# A nanobody on the strands of ribosomal protein bL21

The nanobody covered a surface of bacterial large ribosomal subunit protein bL21 made of beta strands and neighbouring loops, with hydrophobic side chains lying among polar and charged ones.

Target sequence: MYAIVSIGGQQFKVEKERKIFVNRLKAKEGSTVDFDQVLMIDNDGEVKIGTPVIEGAKVTAKVLSHLKGDKVIVFKKKRRKGYRKKNGHRQYLSQIQIENIEG

Starting nanobody: QVQLQESGGGLVQAGGSLRLSCAASGTSDRVFLMGWYRQAPGKERELVASILSDGRINYADSVKGRFTISRDNAKNTVYLQMNSLKPEDTAVYYCAVLYEIVEEPGRFHLYWGQGTQVTVSS

Residues are numbered sequentially along each chain, without an antibody numbering scheme, and the binder's three variable loops are called CDR1, CDR2 and CDR3. All structures and binding effects here were computed, and only experiments could confirm them. Each step made substitutions in the template, the best design up to that point, and was compared with it.

## CDR2 and CDR1 near the target's D42 and M40

The first step changed R to G at position 56, in CDR2, where the arginine formed a salt bridge with the target's D42. The design ranked lower and was set aside. It had no reliable bound structure, but glycine cannot pair with a carboxylate, so losing the bridge was a likely cause.

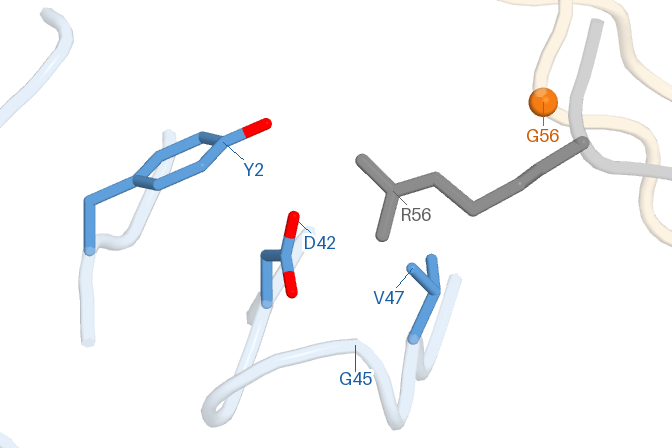
R to G at position 56 near the target's D42, G45 and V47, with the old side chain gray, the new one orange and target residues blue. Each close-up shows one of several predicted models, with close polar atoms joined by dashes; only those that persist from model to model count as bonds in the text.

Step 2 tried F to L at position 32, in CDR1, whose ring lay against the target's Y2, I4 and M40. This was predicted to weaken binding. The complex could not be modelled with confidence; leucine, though hydrophobic, may have been too small to span that patch.

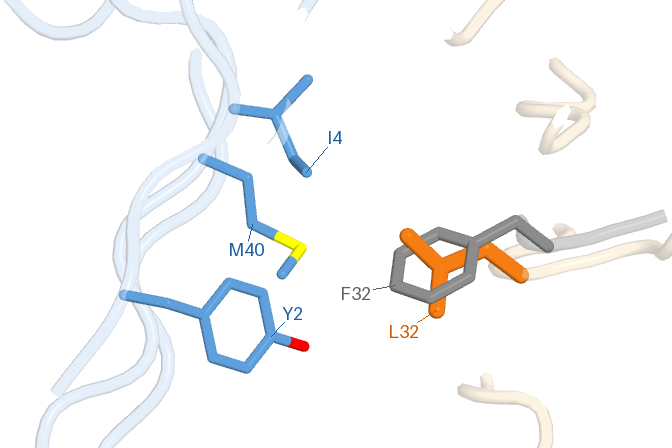
F to L at position 32, with the target's Y2, I4 and M40.

## CDR3 along the target's Q10 to K13

In step 3 the substitution was F to M at position 108. The phenylalanine rested on the target's I4 and K13, and its backbone hydrogen-bonded to that of Q11. The design ranked higher and became the template. Methionine kept those interactions and also packed against the target's Q11 and F12, probably because a flexible chain could follow the strand more closely than a rigid ring.

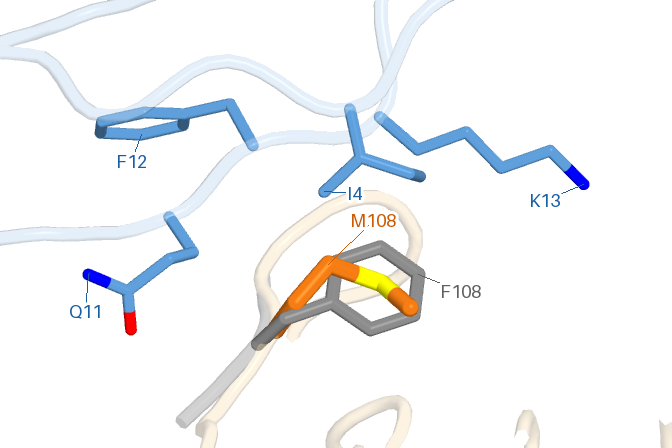
F to M at position 108, with the target's I4, Q11, F12 and K13.

Step 4 changed G to S at position 106, which shared a backbone hydrogen bond with the target's K13. The ranking was essentially unchanged, and the template kept glycine. Serine made the same bond, as expected of a main-chain interaction when the new side chain fits.

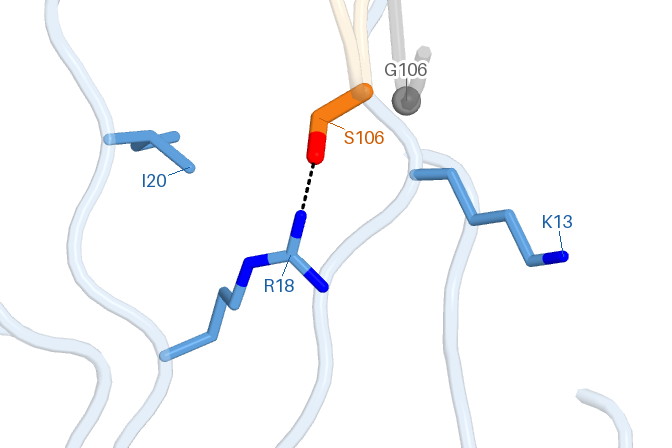
G to S at position 106, with the target's K13, R18 and I20.

Step 5 combined S to D at position 50, in CDR2, with R to W at position 107. The serine grazed the target's I49, and the arginine lay along Q10 and F12. The pair ranked far lower, and no dependable pose emerged. A charge beside hydrophobic I49 or a bulky ring against the strand could each have been responsible.

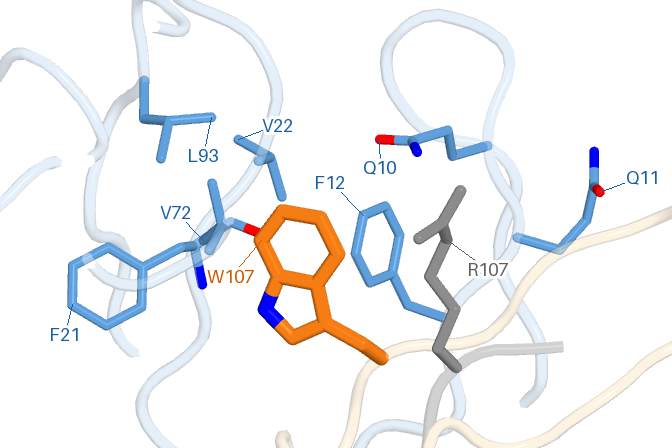
R to W at position 107, with target residues including Q10, Q11 and F12.

Next came G to W at position 106 and M to Y at position 108. Both old residues bonded to the target's backbone, at K13 and Q11 respectively, and the methionine also covered I4 and F12. Together the substitutions were predicted to weaken binding. The binder's placement became uncertain, perhaps because large rings crowded the paired backbones.

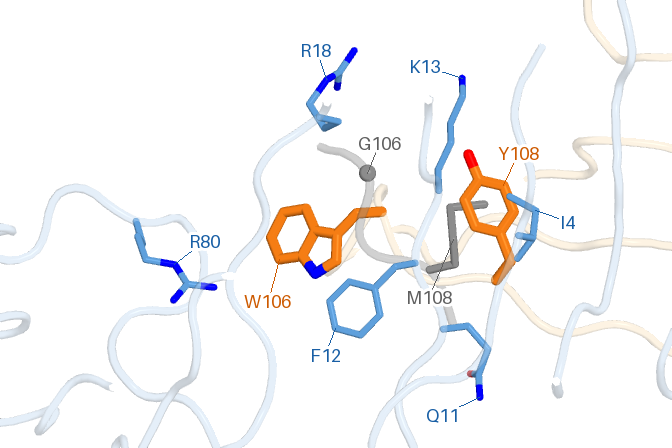
G to W at position 106 and M to Y at position 108, with target residues including I4, Q11, F12 and K13.

## CDR1 and CDR3 around the target's I4

Step 7 paired F to Y at position 32, which covered the target's Y2, I4 and M40, with R to K at position 107, which touched Q10 and F12. The result ranked lower. Of the target's patch, tyrosine retained only M40, while lysine packed on F12 and hydrogen-bonded to Q10. The added hydroxyl may have displaced the ring, though lysine's part could not be separated.

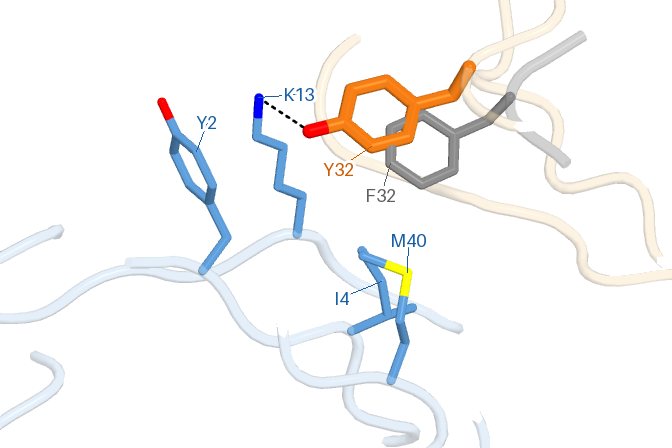
F to Y at position 32, with the target's Y2, I4, K13 and M40.

Step 8 made a lone substitution over the same Y2, I4 and M40 patch, F to V at position 32. Predicted binding weakened greatly, and the model settled on no convincing arrangement. Valine is shorter than leucine and fared worse, suggesting that this site needed a broad nonpolar side chain.

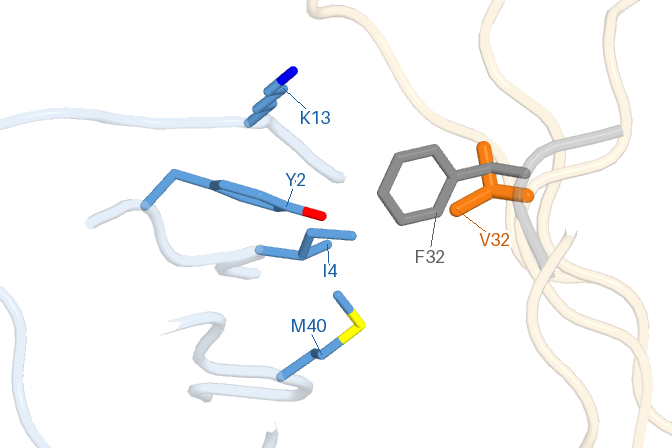
F to V at position 32, with the target's Y2, I4, K13 and M40.

Step 9 made two CDR3 substitutions, L to M at position 98 and H to A at position 109. The leucine packed against the target's I4, and the histidine only brushed Q11. This design ranked higher and replaced the template. The new residues touched the same partners, so the contacts did not explain the gain, and neither substitution could be credited alone.

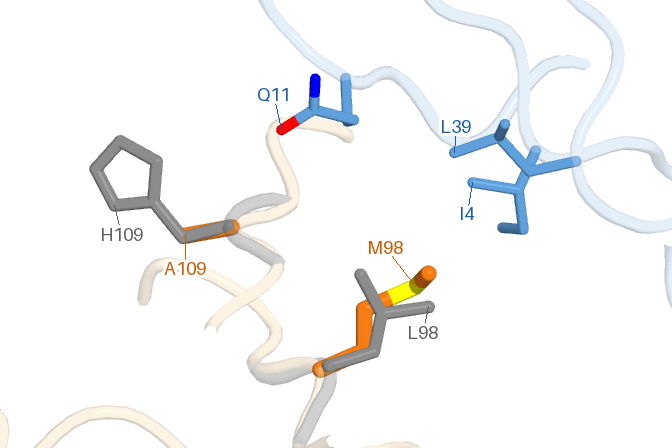
L to M at position 98 and H to A at position 109, with the target's I4, Q11 and L39.

Step 10 changed M to W at position 98, against the target's I4, and R to N at position 107, against Q10 and F12. The design ranked far lower. Tryptophan kept I4, reached the target's L39 and M40 and hydrogen-bonded to Q11, while asparagine held only F12. The ring's bulk or the loss of Q10 may have outweighed those additions: more contacts need not mean a better fit.

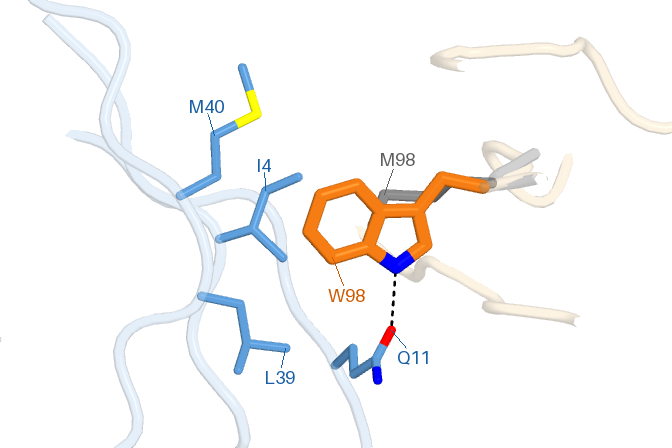
M to W at position 98, with the target's I4, Q11, L39 and M40 and the old binder overlaid on the new pose.

## The charged side chains of CDR2 and CDR3

Step 11 tried R to Y at position 56. In this template the arginine both paired with the target's D42 and hydrogen-bonded to the backbone of G45. The substitution was predicted to weaken binding. Tyrosine leaned on the target's V47 instead, apparently a poor exchange for those polar interactions.

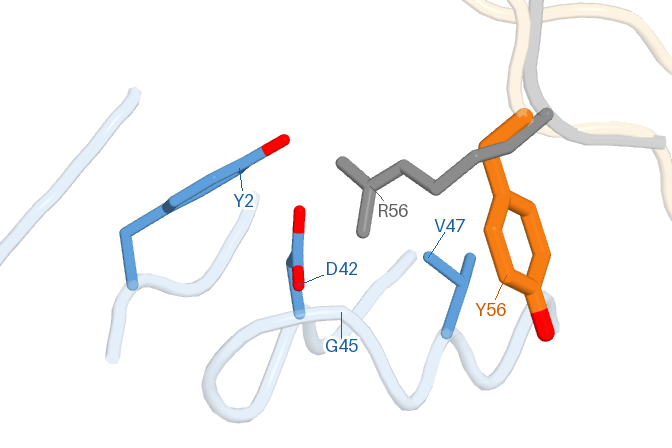
R to Y at position 56, with the target's D42, G45 and V47.

The binder's R107, lying on the target's Q10 and F12, was changed on its own in step 12, by R to F at position 107. That design ranked lower. Phenylalanine kept F12 but lost Q10, suggesting that arginine's long, polar-tipped chain suited this mixed surface better than a ring.

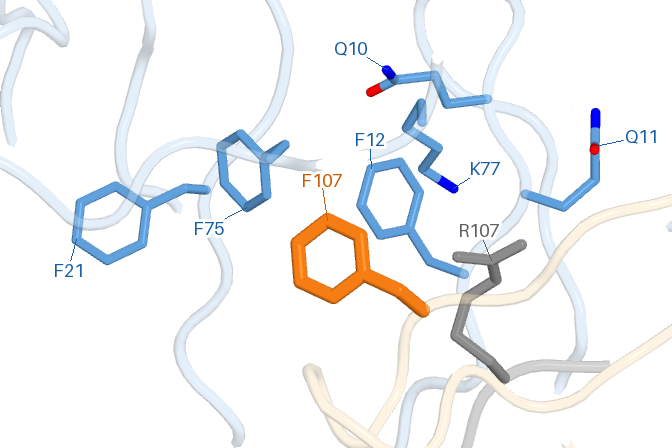
R to F at position 107, with target residues including Q10, Q11 and F12.

Step 13 changed E to D at position 103, a CDR3 residue with no persistent target contact. The design ranked about level, and the template stayed. Aspartate preserved the charge and likewise found no partner.

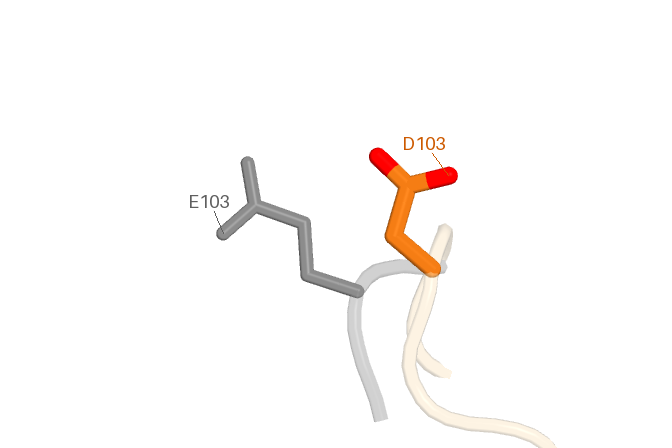
E to D at position 103, with no target residue near enough to show.

## The rim of the interface and the target's V47 and I49

Step 14 joined N to Y at position 58, in CDR2, with A to T at position 109. The asparagine skimmed the target's V47 and I49, and the alanine skimmed Q11. Binding was predicted to weaken. Tyrosine packed against both V47 and I49, and threonine remained marginal at Q11, so the contacts offered no clear reason.

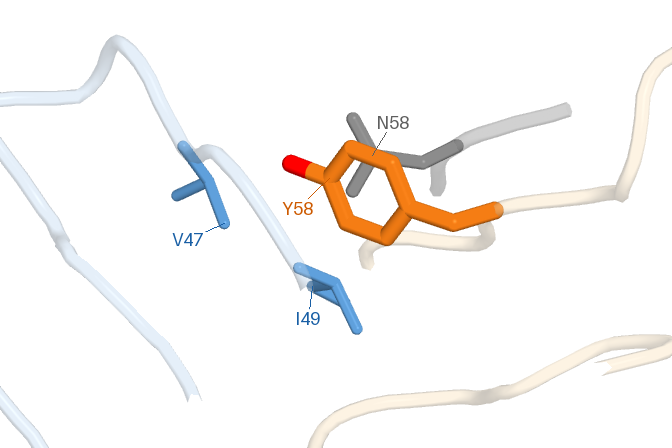
N to Y at position 58, with the target's V47 and I49.

Step 15 introduced P to Y at position 105 and R to Y at position 107. The proline's backbone hydrogen-bonded to the target's R18, and the arginine rested on Q10 and F12. The variant ranked lower. Both tyrosines reached the target's F75, and the binder's Y107 kept F12 and bonded to the backbone of F21. The R18 and Q10 contacts were gone, suggesting that the loop had shifted to a less favorable position.

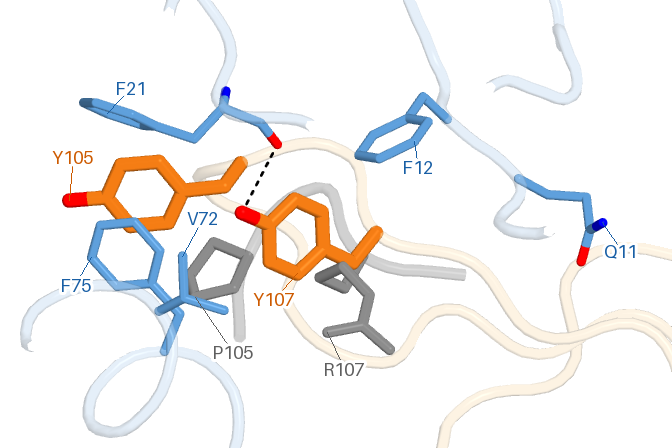
P to Y at position 105 and R to Y at position 107, with target residues including F12, F21 and F75 and the old binder overlaid on the new pose.

In step 16, L to Q at position 52 accompanied R to N at position 56. The leucine, in CDR2, packed on the target's M40, and the arginine held D42 and G45. The pair was predicted to weaken binding. Glutamine hydrogen-bonded to the target's Y2, while asparagine only grazed G45 and V47. The new bond probably could not repay the lost packing and salt bridge.

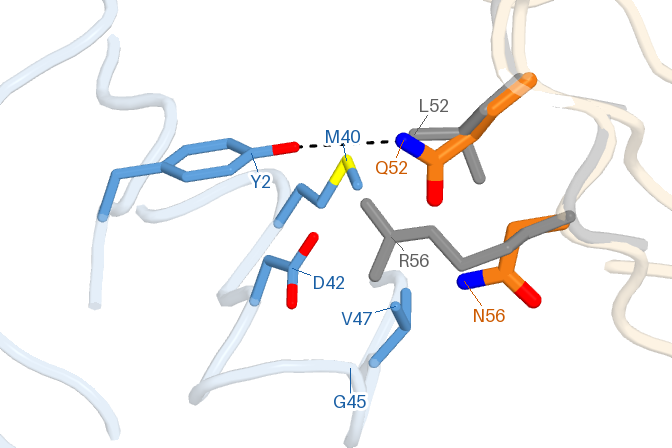
L to Q at position 52 and R to N at position 56, with the target's Y2, M40, D42, G45 and V47.

Step 17 changed V to I at position 31, a CDR1 residue without a consistent partner on the target. Predicted binding hardly moved, and valine was retained. Isoleucine made no lasting contact either, so its extra carbon presumably had nothing to cover.

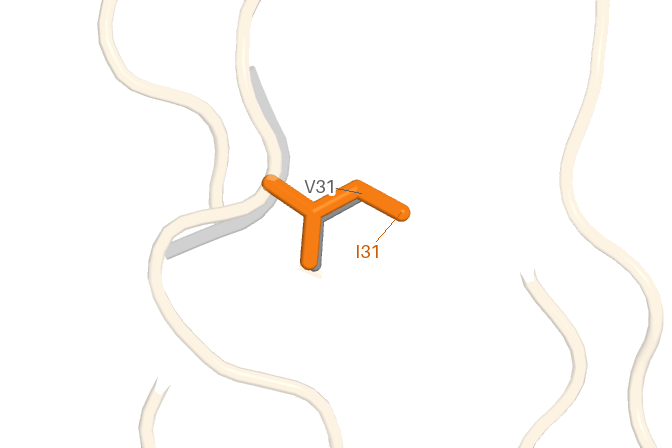
V to I at position 31, with no target residue within drawing distance.

## The CDR3 tip and the CDR2 face

Step 18 combined E to D at position 103, which had no regular target contact, with G to S at position 106, backbone-bonded to the target's K13. The design ranked higher and became the template. Aspartate still had no partner, while serine kept the main-chain bond and added a side-chain hydrogen bond to the backbone of K13. That bond may have helped, but each substitution had been neutral alone, the serine on an earlier template, so the gain belonged to the pair in this setting.

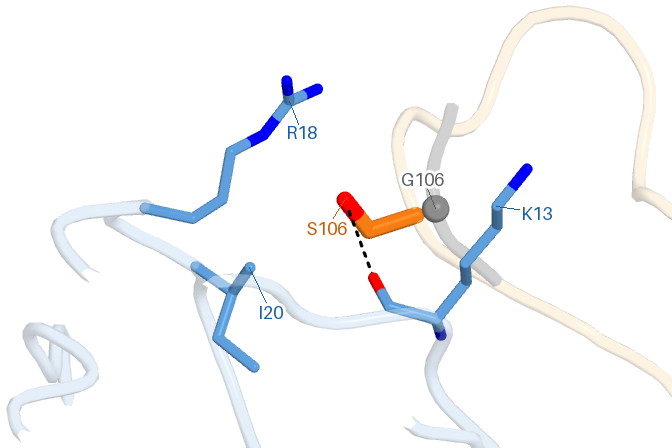
G to S at position 106, with the target's K13, R18 and I20.

Step 19 tried L to F at position 52, against the target's M40, with R to K at position 56, which engaged D42 and G45. It ranked lower. Phenylalanine spread across the target's M40, V47 and I49, but lysine scarcely reached D42 and G45. Elsewhere, the binder's F32 lost the target's I4, and its E100 lost a salt bridge to K13. Positive charge alone apparently did not preserve arginine's interactions, and the larger ring may have nudged the binder aside.

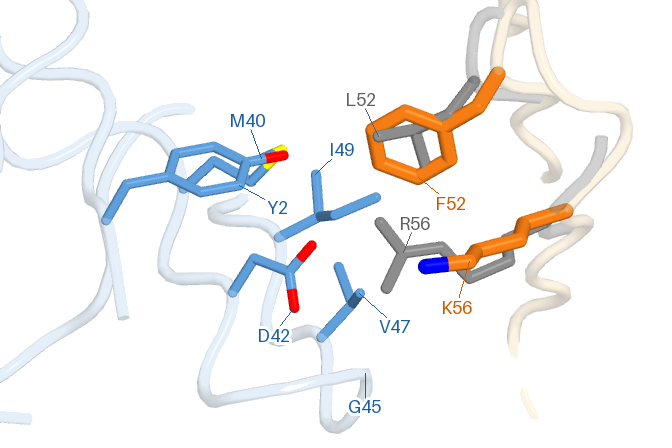
L to F at position 52 and R to K at position 56, with target residues including M40, D42, G45, V47 and I49.

## The whole interface

The best design was the template from step 18, carrying M98, D103, S106, M108 and A109. It ranked far higher than the starting nanobody, and its interface was predicted with moderate confidence.

Final nanobody: QVQLQESGGGLVQAGGSLRLSCAASGTSDRVFLMGWYRQAPGKERELVASILSDGRINYADSVKGRFTISRDNAKNTVYLQMNSLKPEDTAVYYCAVMYEIVDEPSRMALYWGQGTQVTVSS

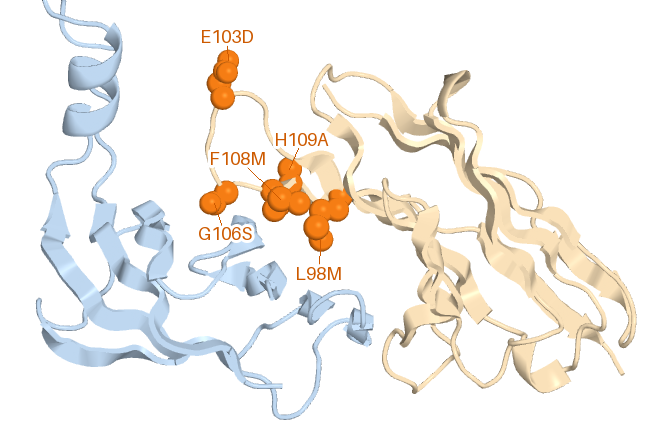
The final complex, with the target pale blue, the binder pale orange and side chains that differ from the start as orange spheres.

The predictions favored nonpolar cover around the target's I4: phenylalanine at binder position 32, flexible methionine at 108, and methionine at 98, which arrived together with alanine at 109. They favored arginine at 56 for the target's D42 and G45, and arginine at 107 for Q10 and F12. Backbone bonds from binder positions 106 and 108 held the target's K13 and Q11, with a small residue at 106, best as serine alongside aspartate at 103. In support, the binder's L52 covered M40, its L47 and N58 covered I49, its Y37 met the G50 to P52 loop, and its E100 paired with K13.

The models argued against shrinking F32 or replacing either arginine. Designs that added large rings at 52, 58, 98 or 105 to 108 also ranked lower, even when they gained contacts, although most carried a second substitution that could have shared the blame.